# Fitting a helical minibinder to a DUF3168 domain-containing protein

The binder covers a surface where the N-terminal helix of a DUF3168 domain-containing protein meets strands bearing aromatic side chains, with loops around the edge. All structures and binding outcomes here come from computational prediction, and none has been measured.

Target sequence: MIDLISELTTAFRTVVPESFYLKNNKETVIYPYLTFSYTGEPLAKNIKGFYLDVDIFDDNGKDNERIEQAMSQLVDFVDNDDNRIMTDELFIRFDYIKPNPIPTNSDTLQRRYAQIYVRADWRNK

Starting binder: NSSSKYSEKQQLFIQAVGFLAQMAADEADPKERAKAFQEIREDIEEYAKDDPELRDQLLKIVDDFEKSGDVRALLEAVDELMNQ

In silico complex, binder last:
Amino acid sequence: MIDLISELTTAFRTVVPESFYLKNNKETVIYPYLTFSYTGEPLAKNIKGFYLDVDIFDDNGKDNERIEQAMSQLVDFVDNDDNRIMTDELFIRFDYIKPNPIPTNSDTLQRRYAQIYVRADWRNK
Amino acid sequence: NSSSKYSEKQQLFIQAVGFLAQMAADEADPKERAKAFQEIREDIEEYAKDDPELRDQLLKIVDDFEKSGDVRALLEAVDELMNQ
């Protein structure tokens, strides 16, 4: 059960090394960073599917190349069917990603949002 | 959180309880929903078998959320626990 958050975090860290569930609590923030949170509905009773809200943050001023590359790499990761996670207890598949086509910047930070659909199945029930 | 009395692994477990409780509550079938909450309780019992204080606090969080369905209250309780 605790493996779900740990495995999702590990997977996102292969794309954005600074990836965190919910919020980045590090005393010194390293950019770019990614956060993810649960949002969504079950789609089928036999396979648990859910949505993740994913945000990438950067502080690169008017230069958006780095944050755009990070989002592009996240999209490529999710769209690659080979990026499934199989442990002794857990199977995770990233089914698709829906990035927001309009960038959303805050007052001081660059921000990009995507929604990722994930299916997780506990192999030993 | 460097100020927490809990290790990073313990904080991840506390957060996972909150995540899985939200998934359990989204289960439309009452029988499957009750089963999902019971599986979370079993994981808490196993993980915190040597920490009765943590175990009891997590079980209370899950019990309160199963009754209320209040996601904000759940996440606040999880955050409060991690920051002890």
């Amino acid at each position: 059960m605790i493996d779900l958050i740990s495995e999702l975090t590990t997977a996102f860290r292969t794309v954005v090394p600074e990836s965190f569930y919910l919020k980045n609590n590090k005393e010194t923030v390293i950019y770019p960073y990614l956060t993810f949170s649960y949002t969504g509905e079950p789609l089928a009773k036999n396979i648990k599917g859910f949505y993740l809200d994913v945000d990438i943050f950067d502080d690169n001023g008017k230069d958006n190349e780095r944050i755009e590359q990070a989002m592009s790499q996240l999209v490529d990761f999710v769209d690659n069917d080979d990026n499934r996670i199989m442990t002794d207890e857990l199977f995770i598949r990233f089914d698709y990603i829906k990035p927001n086509p309009i960038p959303t910047n805050s007052d001081t930070l660059q921000r990009r949002y995507a929604q990722i659909y994930v299916r997780a199945d506990w192999r030993n029930k | 959180n460097s100020s927490s009395k809990y290790s990073e692994k313990q904080q991840l477990f506390i957060q996972a309880v909150g995540f899985l409780a939200q998934m359990a509550a989204d289960e439309a079938d009452p029988k499957e929903r009750a089963k999902a909450f019971q599986e979370i309780r079993e994981d808490i019992e196993e993980y915190a078998k040597d920490d009765p204080e943590l175990r009891d606090q997590l079980l209370k969080i899950v019990d309160d959320f199963e009754k209320s369905g209040d996601v904000r209250a759940l996440l606040e309780a999880v955050d409060e626990l991690m920051n002890q």

The binder's first helix makes most of the starting contacts. Each round applies swaps to the best design so far.

## Beside the target's N terminus

Round 1 tries L12R/L20P, and the modelled binder appears to hold the target less tightly. Originally, binder L20 rests against target M1 and W122, while binder L12 grazes target I5. The variant cannot be placed reliably. Proline may disrupt the helix, though the new charge could also contribute.

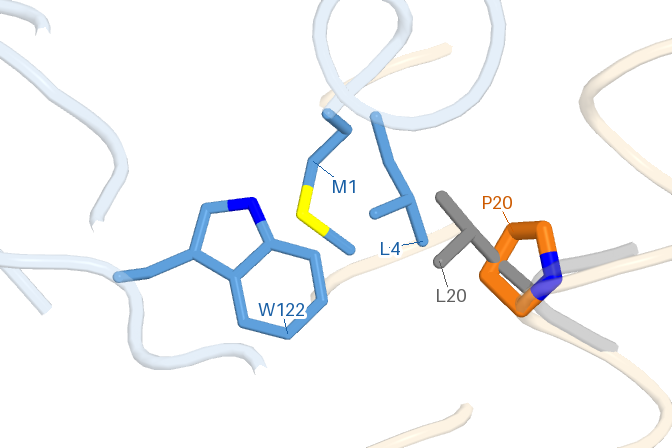
L20P overlaid on the earlier pose, with the old side chain gray, the new one orange, and target M1, L4 and W122 blue. Throughout, dashed lines are the polar contacts of just the one model drawn; the discussion ignores those that don't recur across predictions.

The binder with A16L/E53K, in round 2, is expected to bind less avidly than the best design so far. Binder A16 sits against target I2, whereas binder E53 has no lasting partner. No clear binding mode emerges, perhaps because leucine needs more room than alanine leaves.

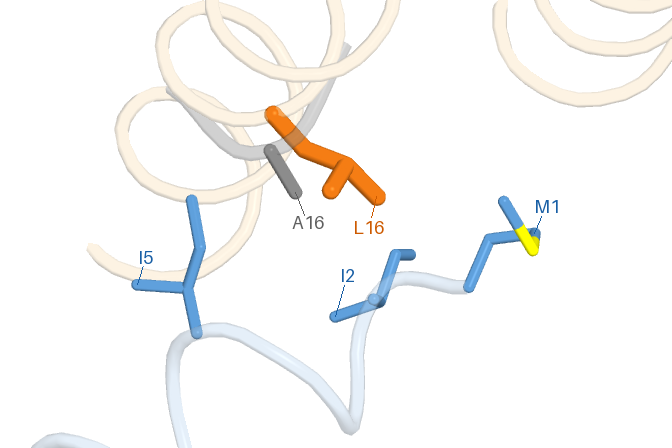
A16L beside target M1, I2 and I5.

## Around the target's Y21 and Y38

In round 3, calculations indicate that D26N/I40V disfavors complex formation. Binder D26 hydrogen-bonds to target Y38 and touches P42, while binder I40 only brushes target M1. The variant's position is uncertain. Neutral asparagine may accept that hydrogen bond less well, but the two swaps cannot be separated.

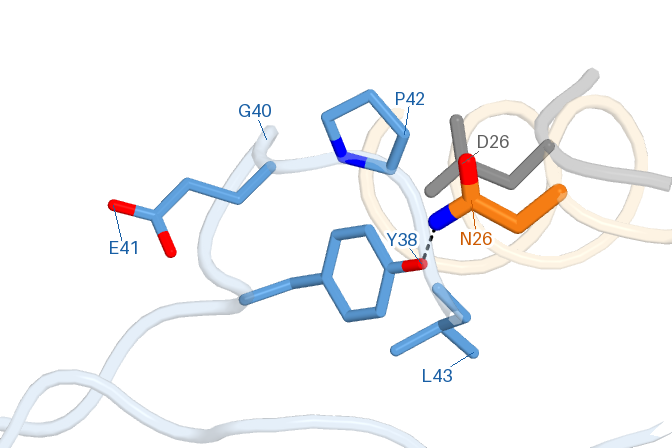
D26N with target Y38, G40, E41, P42 and L43.

If the binder takes Q22S/M23Q, as in round 4, it is predicted to bind less strongly. Both original residues lie against target Y38, and the methionine also reaches K48 and F50. The new contacts are unresolved, but a shorter side chain beside a more polar one plausibly covers these rings less well.

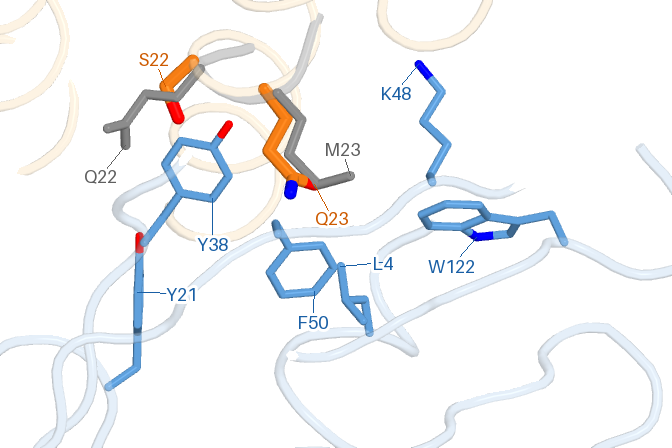
Q22S/M23Q overlaid on the earlier pose, near target Y21, Y38, K48 and F50.

With Q15V/I40V in place for round 5, predicted binding falls. Binder Q15 leans on target Y21, and the variant has no dependable placement. Valine's shorter reach and lower helix propensity may matter, as may the accompanying I40V.

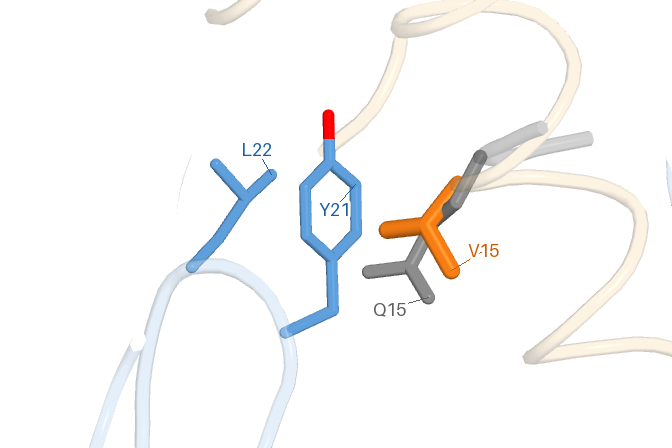
Q15V beside target Y21 and L22.

With F19Y/E27F in round 6, the binder appears to bind less tightly in the model. Binder F19 nestles among target L4, I5, Y21, Y38, F50 and L52, while binder E27 skims target P42. The variant's fit is unclear, though burying a hydroxyl in that hydrophobic cluster could be costly.

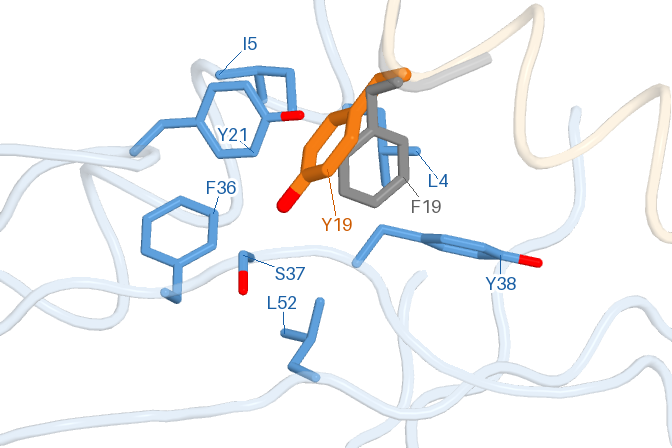
F19Y overlaid on the earlier pose, among target L4, I5, Y21, Y38 and L52.

Round 7's binder, with D26F/E39W, should by prediction bind less avidly. Phenylalanine cannot make binder D26's hydrogen bond to target Y38, and binder E39 scarcely reaches target K125 to begin with. Without a trustworthy structure, the missing bond is only a likely explanation.

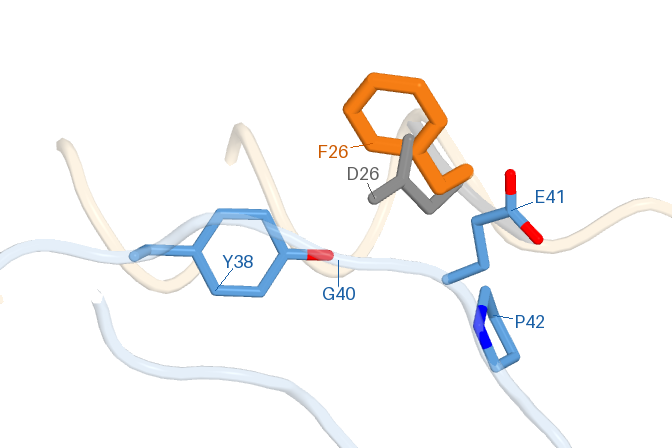
D26F overlaid on the earlier pose, with target Y38, G40, E41 and P42.

## Across the target's M1 and W122

In round 8, calculations indicate that A16S/L20Y strongly favors complex formation. Binder Y20 keeps leucine's contacts with target M1 and W122, adds L4, and hydrogen-bonds to W122 and the backbone of M1. Binder S16 touches target M1 as well as I2. Nearby, binder L12 settles against target I2 and I5, and binder F13 against target M1.

Tyrosine seems well suited here, offering a ring for the nonpolar surface and a hydroxyl for the polar groups beside it, although serine may share the credit. Both swaps are carried forward.

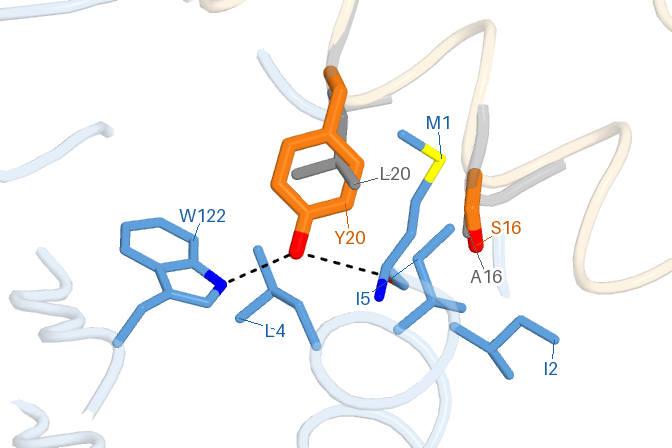
A16S/L20Y with target M1, I2, L4, I5 and W122.

If this new binder receives N1D/M23I, in round 9, it is expected to bind less strongly. Binder M23 now lies against target Y38, F50 and W122, and isoleucine loses W122. Binder residue 1 gives up only a glancing contact with target N25, so methionine's longer, flexible reach is the likelier loss.

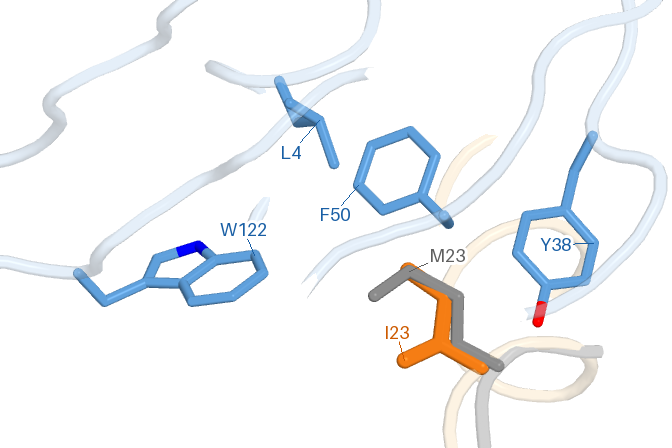
M23I among target L4, Y38, F50 and W122.

With L12D/M23I in place for round 10, predicted binding falls sharply. Binder L12 had covered target I2 and I5, and the variant finds no convincing position. Because M23I accompanies a smaller drop in round 9, the extra damage probably comes from putting a charge against those nonpolar side chains.

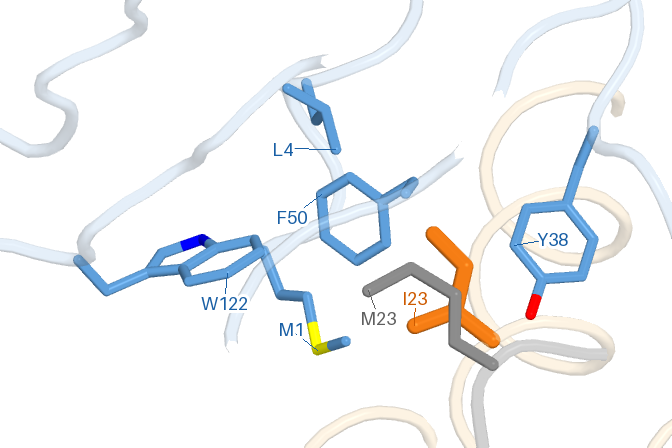
M23I with target M1, L4, Y38, F50 and W122.

With Y20R/D43T in round 11, the modelled binder appears to bind far less tightly. Both original residues touch target M1, and their replacements cannot be located with confidence. Flexible, charged arginine probably fails to reproduce tyrosine's packing and hydrogen bonds, though D43T may add to the loss.

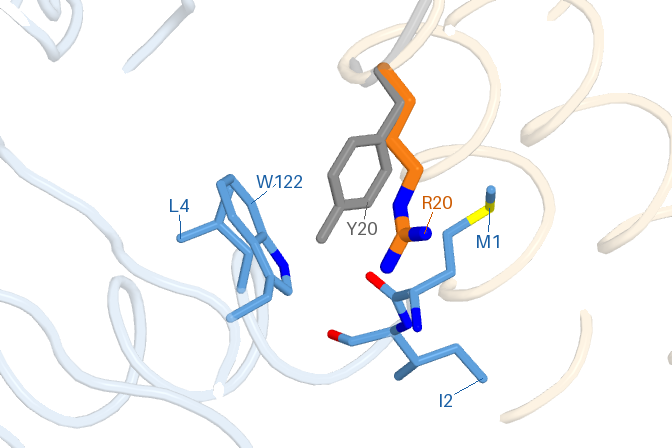
Y20R overlaid on the earlier pose, near target M1, I2, L4 and W122.

The binder with Y20L/D26M, in round 12, is expected to bind far less avidly than the best design so far. These swaps remove the groups that hydrogen-bond to target M1, W122 and Y38, and no reliable arrangement results. Hydrophobic bulk alone seems a poor substitute.

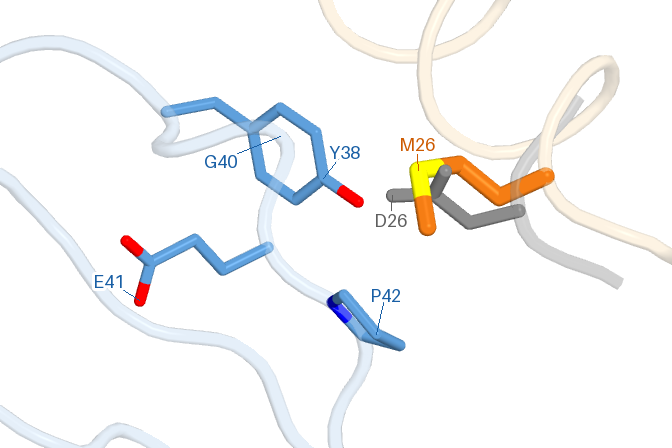
D26M beside target Y38, G40, E41 and P42.

## The centre and the periphery

In round 13, calculations indicate that F19L/E53K favors complex formation. Binder L19 retains target L4, I5 and Y38 but gives up Y21, F50 and L52. Binder M23 gains target L4, binder D26 loses target E41, and binder residue 53 still has no regular partner.

The contacts do not readily explain the gain. A smaller side chain may let the helix seat better, or lysine may act indirectly. Both swaps are kept.

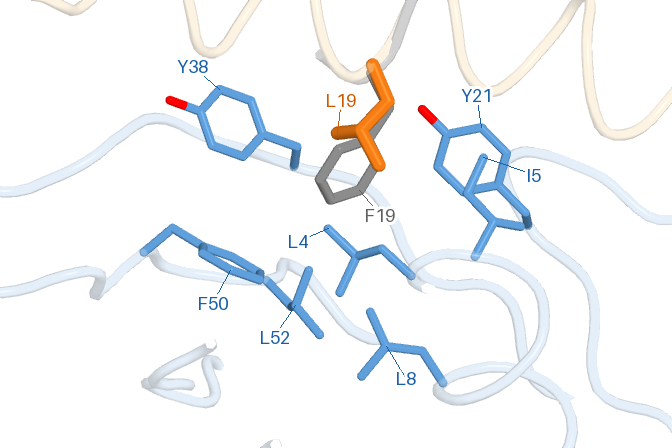
F19L among target L4, I5, Y21, Y38, F50 and L52.

If the binder takes D51N/D56Q, in round 14, it is predicted to bind about as strongly. These positions, in a binder loop and the third helix, make no persistent target contact before or after, which may explain why their charge matters little. Neither swap is kept.

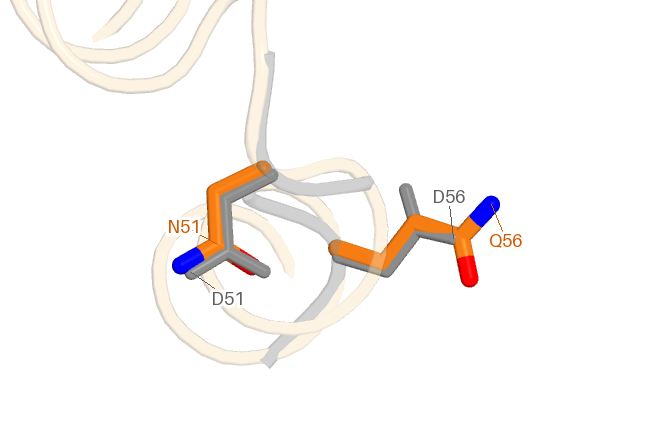
D51N/D56Q, with no target residue near enough to draw.

With E27F/V78A in place for round 15, predicted binding rises. Binder E27, just past the first helix, has no stable partner, whereas phenylalanine lies against target L43, A44, K45 and I47. Binder E32 also gains contact with target K45.

The ring probably suits this loop's nonpolar side chains and the hydrocarbon stretch of its lysine. Binder residue 78 stays out of steady contact, though an indirect effect is possible. Both swaps are carried forward. In hindsight, F19Y looks the likelier problem in round 6, albeit on a different background.

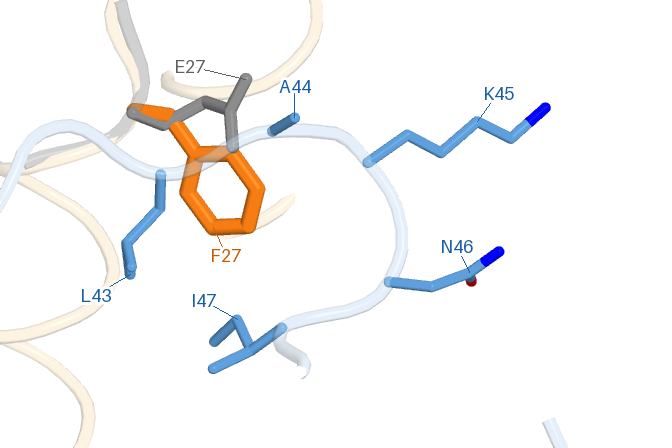
E27F with target L43, A44, K45, N46 and I47.

With V17Y/F27S in round 16, the binder appears to bind far less tightly in the model. Serine lets go of the target loop. Binder V17 hardly meets target M1, and tyrosine reaches I2 instead, but binder L12 loses target I2, and binder F13 and S16 lose target M1. Both ends of the interface may therefore suffer.

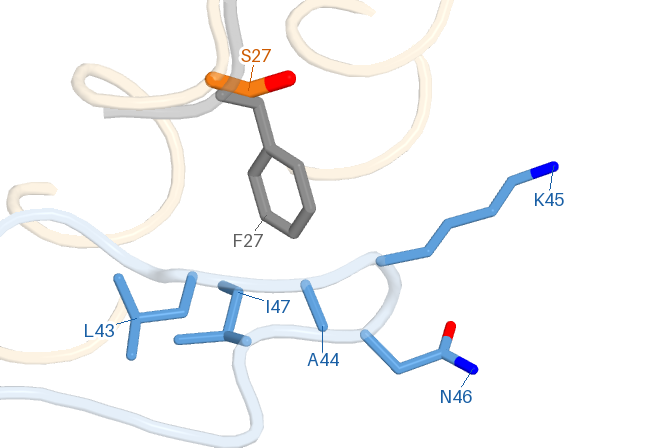
F27S with target L43, A44, K45, N46 and I47.

Round 17's binder, with Q15E/F27E, is expected to bind far less avidly. Carboxylates replace both the amide against target Y21 and the ring against the target loop, and the binding mode becomes uncertain. Losing the ring is a plausible cause, as in round 16, but Q15E may contribute.

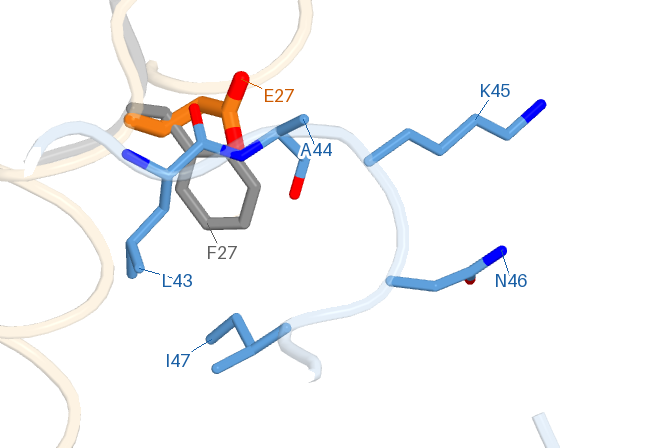
F27E overlaid on the earlier pose, near target L43, A44, K45, N46 and I47.

## The whole interface

The best design overall comes from round 15. It carries A16S/F19L/L20Y/E27F/E53K/V78A and is predicted to bind far better than the start, with a confidently modelled interface.

Final binder: NSSSKYSEKQQLFIQSVGLYAQMAADFADPKERAKAFQEIREDIEEYAKDDPKLRDQLLKIVDDFEKSGDVRALLEAADELMNQ

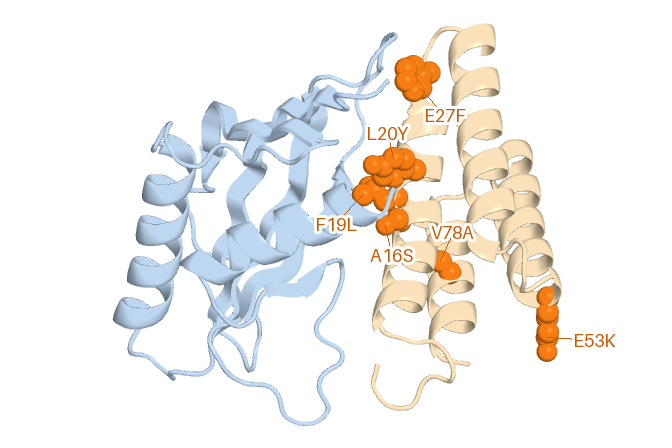
The final complex, with the target pale blue, the binder pale orange, and side chains that differ from the start as orange spheres.

The predictions favor a helix with a nonpolar face supported by well-placed hydrogen bonds. Binder L12, F13 and a small residue at 16 cover the target's N terminus, while tyrosine at 20 bonds to target M1 and W122. In the centre, the preferred binder residues are leucine at 19 and flexible methionine at 23, flanked by Q15 against target Y21 and by Q22 and a hydrogen-bonding D26 against target Y38. Phenylalanine at binder position 27 extends the interface onto the target's L43 to I47 loop.

Because swaps come in pairs, the cautions are inferences. On the binder, the predictions argue against charge at 12, extra bulk at 16 or 17, tyrosine at 19, and a branched or polar replacement at 23. They also disfavor giving up the tyrosine at 20, the aspartate at 26 or the ring at 27.